Researcher: The target is an AlpA family phage regulatory protein from Burkholderiales: MSVVKNKGLRPAQAAEKLGIGLSTLWARAKHEADFPRPVKLGSRTTVFLESELDAWLSKRAAQSRGTVTA

The starting binder is a nanobody, numbered sequentially rather than by an antibody scheme: QVQLVESGGGLVQPGGSLRLSCAASGFTFSDYSMTWVRQAPGKGPEWIADIRGDRIEYRDDSTKGRFTISRDNAKNTLYLQMTSLKPEDTALYYCTAASPPYDPSRPIDYYRGPGTQVTVSS

How does it sit?

Modeller: All structures and outcomes here are computed, not measured, with each effect judged by comparing predicted interfaces. CDR3 and the adjoining framework run along the target's N-terminal stretch, where binder Ile108, Tyr110 and Arg112 pair backbone to backbone with target Gly8, Asn6 and Val4. Ile108 and Tyr110 also cover target Leu41, while binder Trp47 and Glu57 meet the target loop at Ser43.

Researcher: With that as the template, the first round changes binder proline 104 to valine, isoleucine 108 to valine and aspartate 109 to leucine. What happens?

Modeller: Predicted affinity falls. In the template, Pro104 makes backbone hydrogen bonds to target Arg10 and Gln13, and Asp109 forms a salt bridge with target Lys7, which leucine cannot make. The variant has no reliable pose, so the responsible edit is unclear.

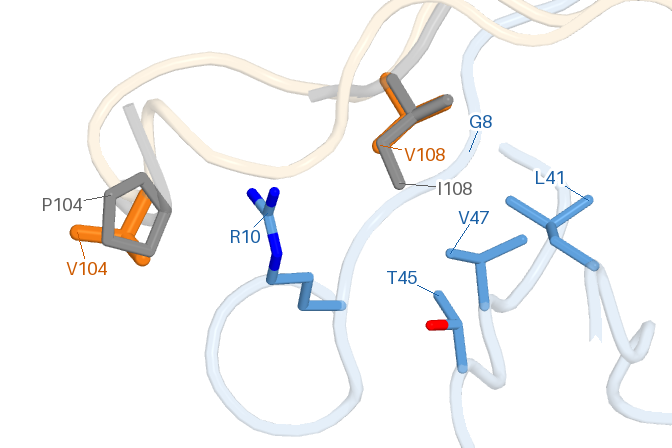
Isoleucine 108 to valine and proline 104 to valine, old side chains gray and new orange, with target Gly8, Arg10 and Leu41 in blue. Throughout, dashed lines are the polar contacts of just the one model drawn; some don't hold up in repeat predictions, and the text doesn't count them.

Researcher: What about arginine 52 to serine, isoleucine 108 to glutamate and tyrosine 111 to aspartate?

Modeller: That comes out behind in the prediction, with no dependable placement. Ile108 lay against target Leu41, and Tyr111 against target Val3 and Lys5. Carboxylates plausibly suit such packing poorly, since burying them costs hydration.

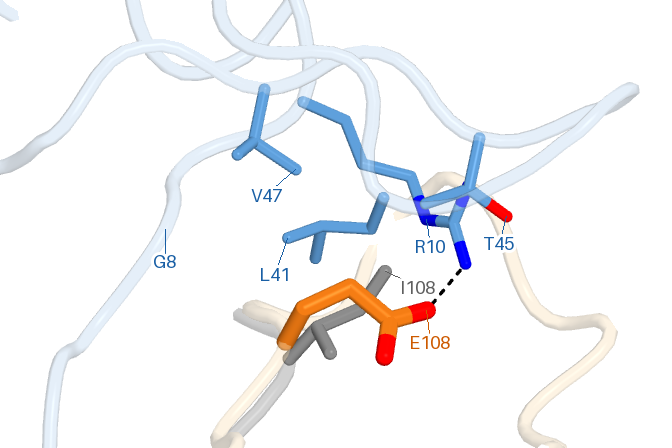
Isoleucine 108 to glutamate, with target Gly8, Leu41 and Val47.

Researcher: And glutamate 57 to tyrosine, proline 101 to tryptophan and isoleucine 108 to tryptophan?

Modeller: Predicted affinity decreases. Glu57 hydrogen-bonded to target Ser43, and Pro101 only grazed target Arg10. Three large rings may crowd the interface, though the pose is too uncertain to tell.

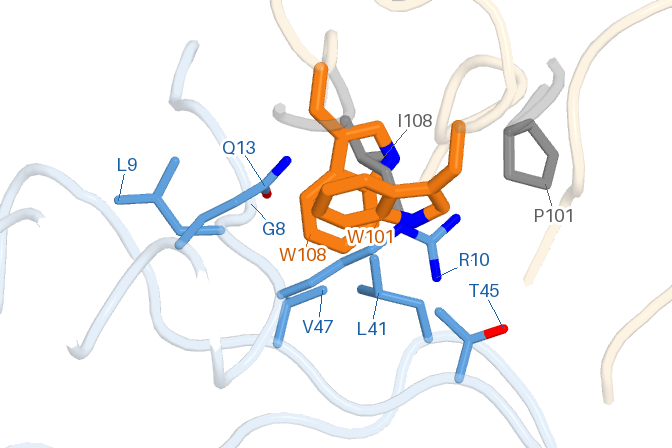
Isoleucine 108 and proline 101 to tryptophan, laid onto the template's pose near target Arg10 and Leu41.

Researcher: Arginine 106 to glycine, alone?

Modeller: It is inferior by the score and cannot be placed with confidence. Arg106 merely brushed target Gln13, so the contacts don't explain the loss.

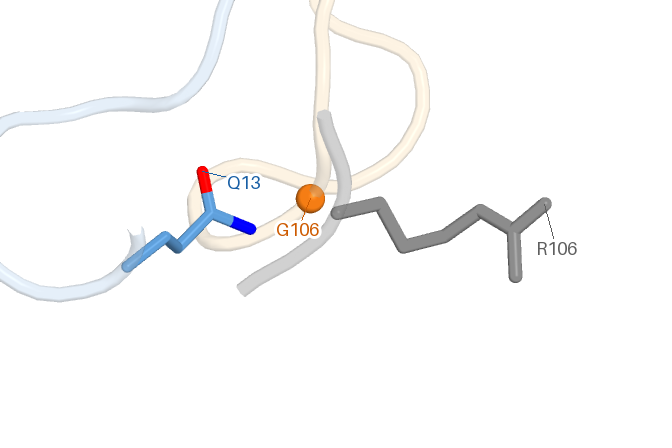
Arginine 106 to glycine, with target Gln13.

Researcher: Next come arginine 52 to lysine, glutamate 57 to arginine, aspartate 109 to glycine and tyrosine 110 to aspartate.

Modeller: Predicted affinity falls, and the pose is unresolved. The edits remove the acid paired with target Lys7 and the ring covering target Leu41 and Leu49. Either loss could matter.

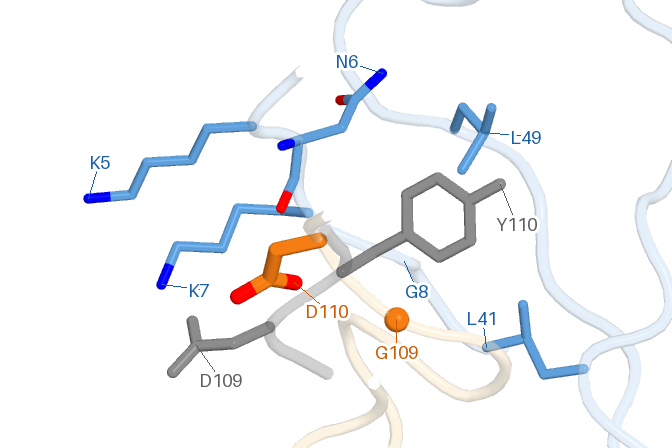
Tyrosine 110 to aspartate and aspartate 109 to glycine, laid onto the template's pose near target Lys7, Leu41 and Leu49.

Researcher: What does proline 100 to glutamate do?

Modeller: Predicted affinity rises, making this the template. Neither residue steadily touches the target, but binder Arg106 gains a backbone hydrogen bond to target Arg10, and Ile108 now rests against that arginine. Removing proline's constraint may let CDR3 settle closer.

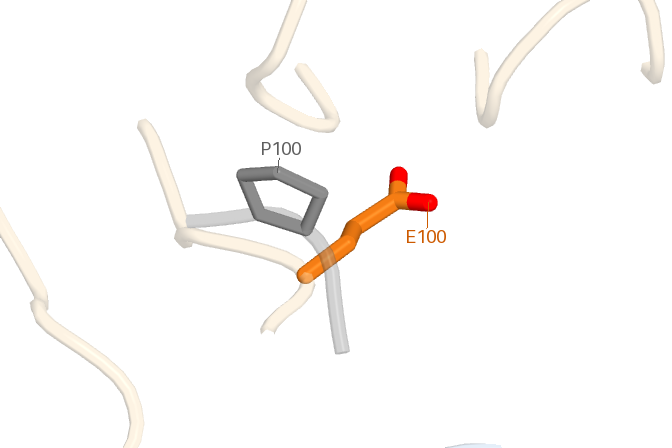
Proline 100 to glutamate, with no target residue close enough to draw.

Researcher: Then serine 33 to threonine, isoleucine 108 to valine and aspartate 109 to leucine?

Modeller: The variant comes out far behind in the prediction, without a trustworthy pose. Ser33 had no steady contact, whereas Ile108 touched target Gly8, Arg10 and Leu41. Leucine may again give up the salt bridge to target Lys7 without compensation, but its effect isn't isolated.

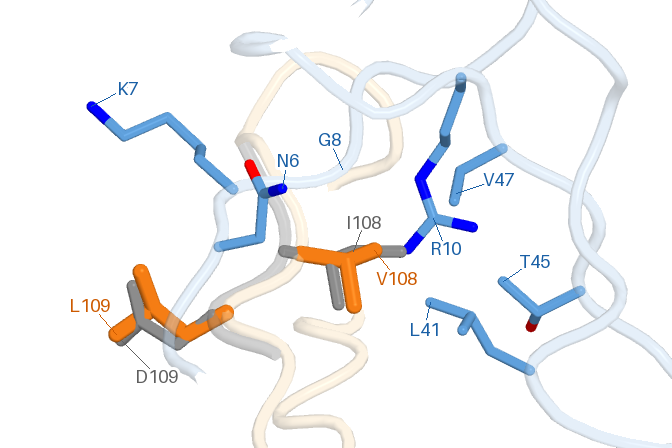
Isoleucine 108 to valine and aspartate 109 to leucine, with target Lys7, Arg10 and Leu41.

Researcher: How about glutamate 57 to glutamine, isoleucine 108 to serine and tyrosine 111 to leucine?

Modeller: Predicted affinity decreases sharply, and no clear pose emerges. Serine offers little nonpolar surface to target Leu41, and leucine may cover target Val3 and Lys5 less well than the ring did.

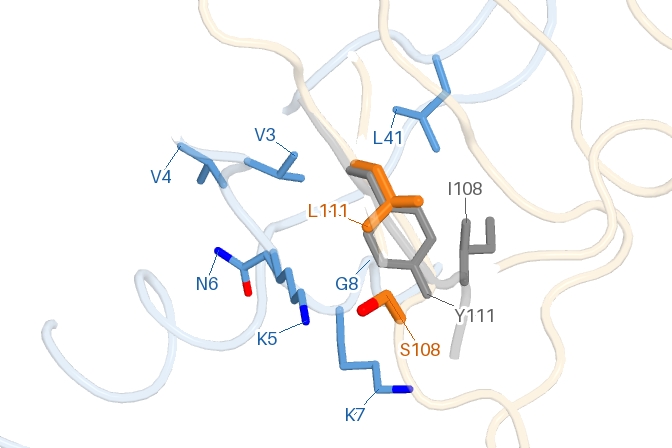
Isoleucine 108 to serine and tyrosine 111 to leucine, laid onto the template's pose near target Val3, Lys5 and Leu41.

Researcher: This round has serine 105 to threonine, isoleucine 108 to valine and aspartate 109 to tyrosine.

Modeller: It is superior by the score and becomes the template. Tyr109 trades the salt bridge for packing against target Lys5 and Lys7, whose long hydrocarbon stems suit a ring. Val108 keeps the backbone pairing and reaches target Val47, while Thr105 loses a hydrogen bond to target Gln13. Binder Val2 gains backbone pairing with target Val3 as Arg112 loses its own. No single edit can take the credit.

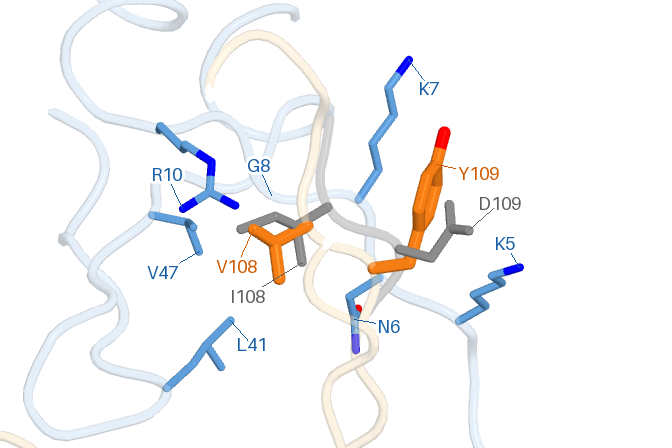
Isoleucine 108 to valine and aspartate 109 to tyrosine, with target Lys5, Lys7 and Val47.

Researcher: Proline 104 to glutamine with tyrosine 110 to leucine?

Modeller: Predicted affinity falls steeply, leaving the placement uncertain. Pro104 made a backbone hydrogen bond to target Arg10, and Tyr110 spanned target Asn6, Val39, Leu41 and Leu49. Leucine may be too small for that patch.

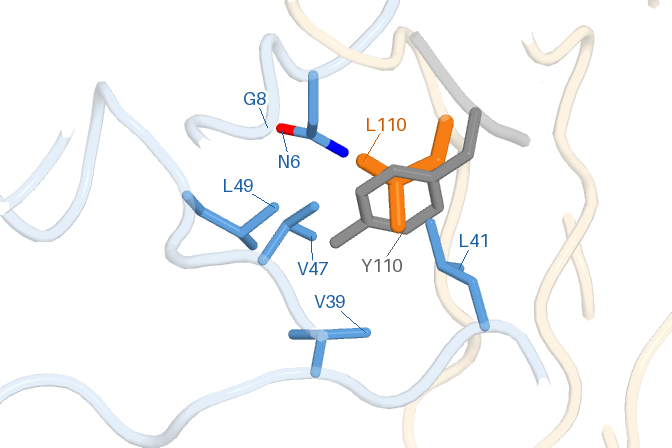
Tyrosine 110 to leucine, with target Asn6, Val39, Leu41 and Leu49.

Researcher: And aspartate 50 to histidine with aspartate 103 to glutamate?

Modeller: That is far inferior by the score, with no credible pose. Asp103 hardly reached target Arg10, but Asp50 sat against target Gly42 and hydrogen-bonded to the backbone of target Ser43. Bulkier histidine may not fit there.

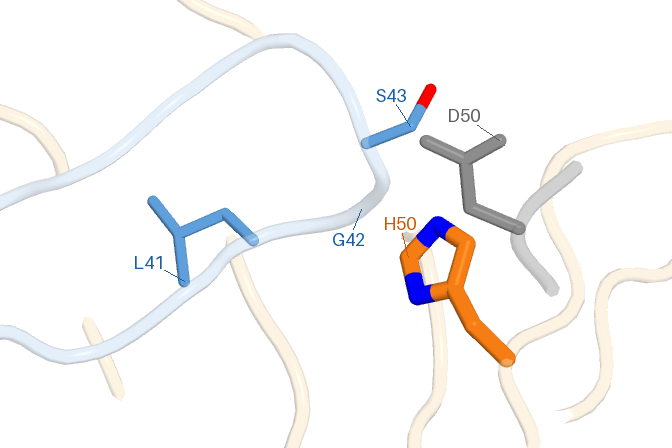
Aspartate 50 to histidine, with target Leu41, Gly42 and Ser43.

Researcher: What of aspartate 103 to threonine and valine 108 to threonine?

Modeller: Predicted affinity decreases greatly. Val108 nestled among target Arg10, Leu41 and Val47. Threonine has a similar shape but would bring a hydroxyl to a largely nonpolar spot. Without a firm pose, that remains a guess, and the other edit may contribute.

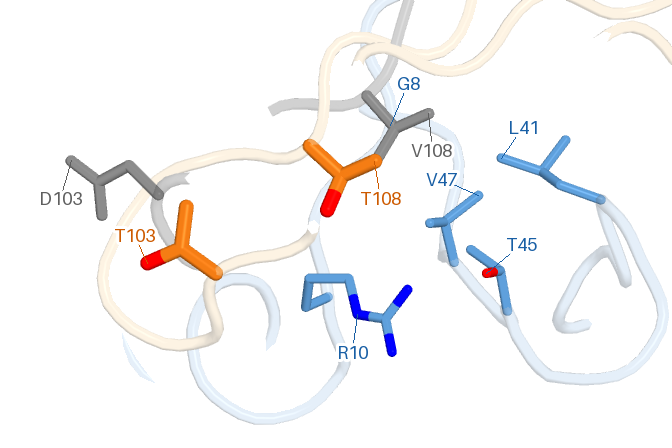
Valine 108 and aspartate 103 to threonine, with target Arg10, Leu41 and Val47.

Researcher: Now tyrosine 102 to aspartate, threonine 105 to serine, proline 107 to aspartate and valine 108 to isoleucine.

Modeller: They come out far behind in the prediction, with no settled pose. Tyr102 and Thr105 had little or no contact, but Pro107 lay against target Lys7 and Leu9. Its ring may also brace the loop for backbone pairing.

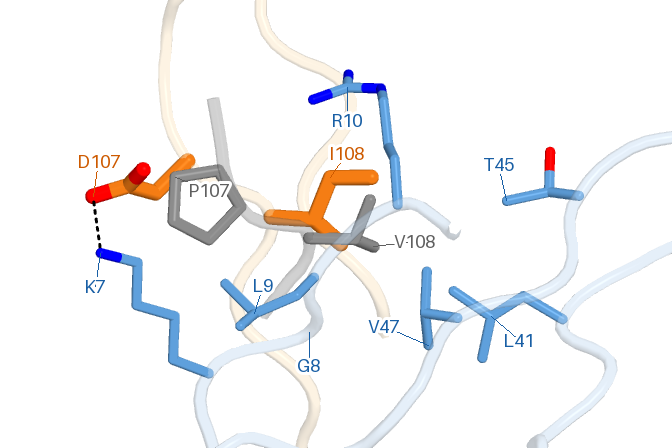
Valine 108 to isoleucine and proline 107 to aspartate, with target Lys7, Leu9 and Leu41.

Researcher: Tyrosine 111 to isoleucine, by itself?

Modeller: Predicted affinity falls a long way, and the pose becomes unreliable. Tyr111 stretched across target Val3, Val4 and Lys5. This lone edit suggests that a branched hydrophobic side chain cannot replace the broad ring.

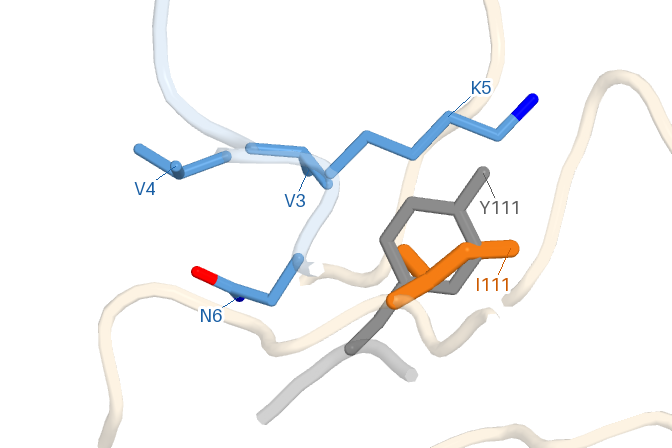
Tyrosine 111 to isoleucine, with target Val3, Val4 and Lys5.

Researcher: What about threonine 105 to serine, proline 107 to aspartate and valine 108 to isoleucine, keeping binder Tyr102?

Modeller: This too is far inferior by the score and lacks a convincing pose, so the loss doesn't require editing Tyr102. Ser105 and Ile108 both served in earlier templates, which makes removing Pro107 from beside target Lys7 the likeliest cause.

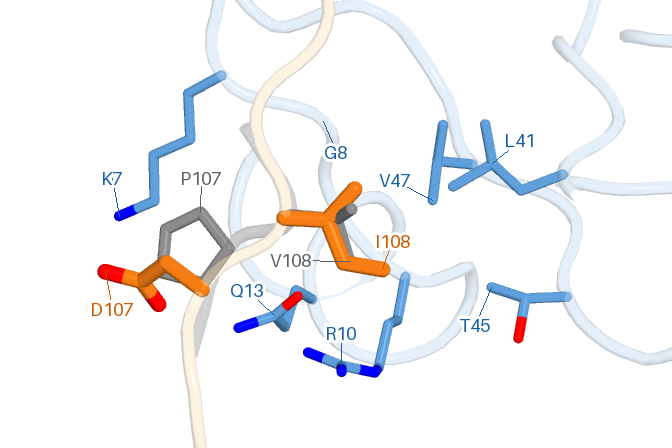
Valine 108 to isoleucine and proline 107 to aspartate, with target Lys7, Arg10 and Gln13.

Researcher: Next are aspartate 31 to lysine, serine 33 to leucine, glutamate 57 to aspartate and arginine 106 to glycine.

Modeller: Predicted affinity increases, and all four enter the template. Glu57 was by now only resting against target Ser43, and the shorter Asp57 restores a hydrogen bond. Leu33 grazes target Leu41, Gly42 and Thr45, while Lys31 has no steady contact. Gly106, unfavorable alone earlier, keeps the backbone bond to target Arg10. Binder Pro107 and Tyr110 lose contact with target Leu9 and Val39, respectively. The contributions can't be separated.

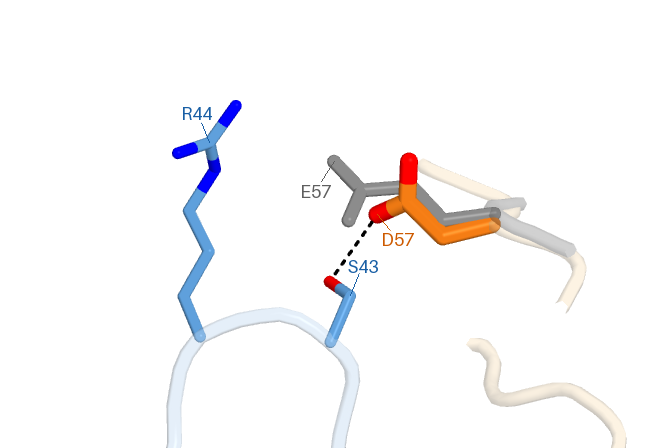
Glutamate 57 to aspartate, with target Ser43 and Arg44.

Researcher: Arginine 55 to glutamate with proline 101 to glycine?

Modeller: The pair comes out ahead in the prediction and joins the template. Arg55 sat near the like charge of target Arg44, whereas Glu55 forms a salt bridge with it, a plausible source of the gain. Gly101 has no steady contact but might help indirectly: binder Glu100 gains a backbone hydrogen bond to target Arg10. Binder Leu33 also settles against target Thr45.

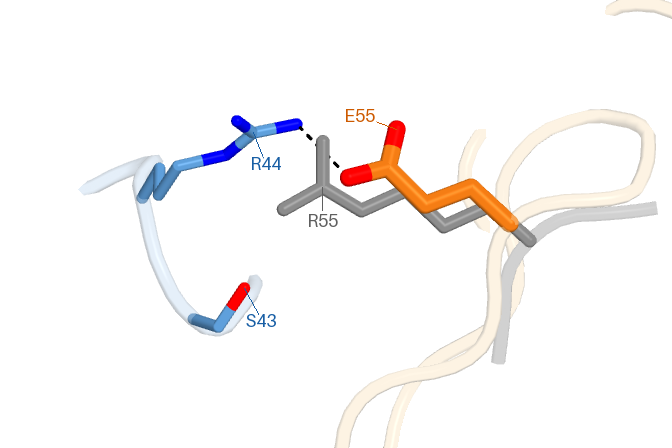
Arginine 55 to glutamate, with target Ser43 and Arg44.

Researcher: And threonine 105 to serine with glycine 106 to lysine?

Modeller: Predicted affinity decreases, so the template stays. Ser105 gains a backbone hydrogen bond to target Gln13, Lys106 keeps the one to target Arg10, and nearby packing grows. However, the new contacts of binder Leu33 and Glu100 disappear, which may outweigh those gains.

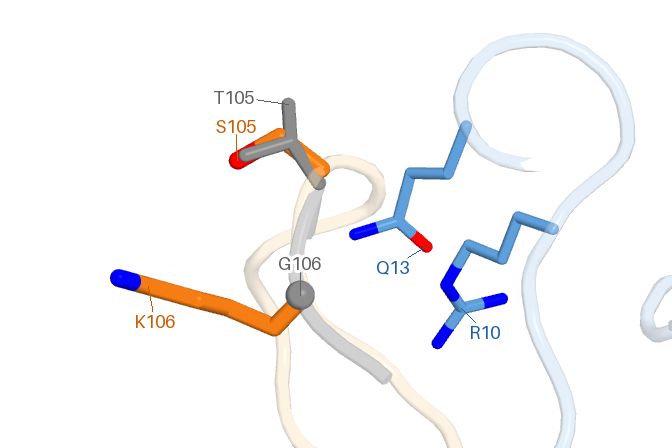
Glycine 106 to lysine and threonine 105 to serine, with target Arg10 and Gln13.

Researcher: Which design is best overall?

Modeller: The template carrying Lys31, Leu33, Glu55, Asp57, Glu100, Gly101, Thr105, Gly106, Val108 and Tyr109. It is far superior to the start by the score, with a confidently predicted interface. Its sequence is: QVQLVESGGGLVQPGGSLRLSCAASGFTFSKYLMTWVRQAPGKGPEWIADIRGDEIDYRDDSTKGRFTISRDNAKNTLYLQMTSLKPEDTALYYCTAASEGYDPTGPVYYYRGPGTQVTVSS

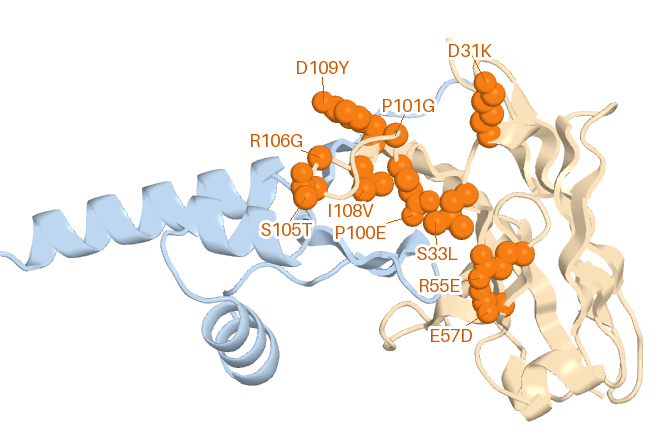
The final complex, with the target pale blue, the binder pale orange and side chains that differ from the start as orange spheres.

Researcher: So what does this target want from a binder?

Modeller: The predictions favor a CDR3 that pairs its backbone with target Asn6 and Gly8. That stretch does best with proline at 107, a compact nonpolar residue at 108, and tyrosines at 109 to 111 covering the target's lysine stems, Leu41, Leu49 and Val3. In CDR2, they favor short acids at 50 and 57 for target Ser43, and an acid at 55 facing target Arg44. They disfavor isoleucine at 111 and, on evidence from combined edits, polar or bulky residues at 108, aspartate at 107, losing the ring at 110 and positive charge at 55.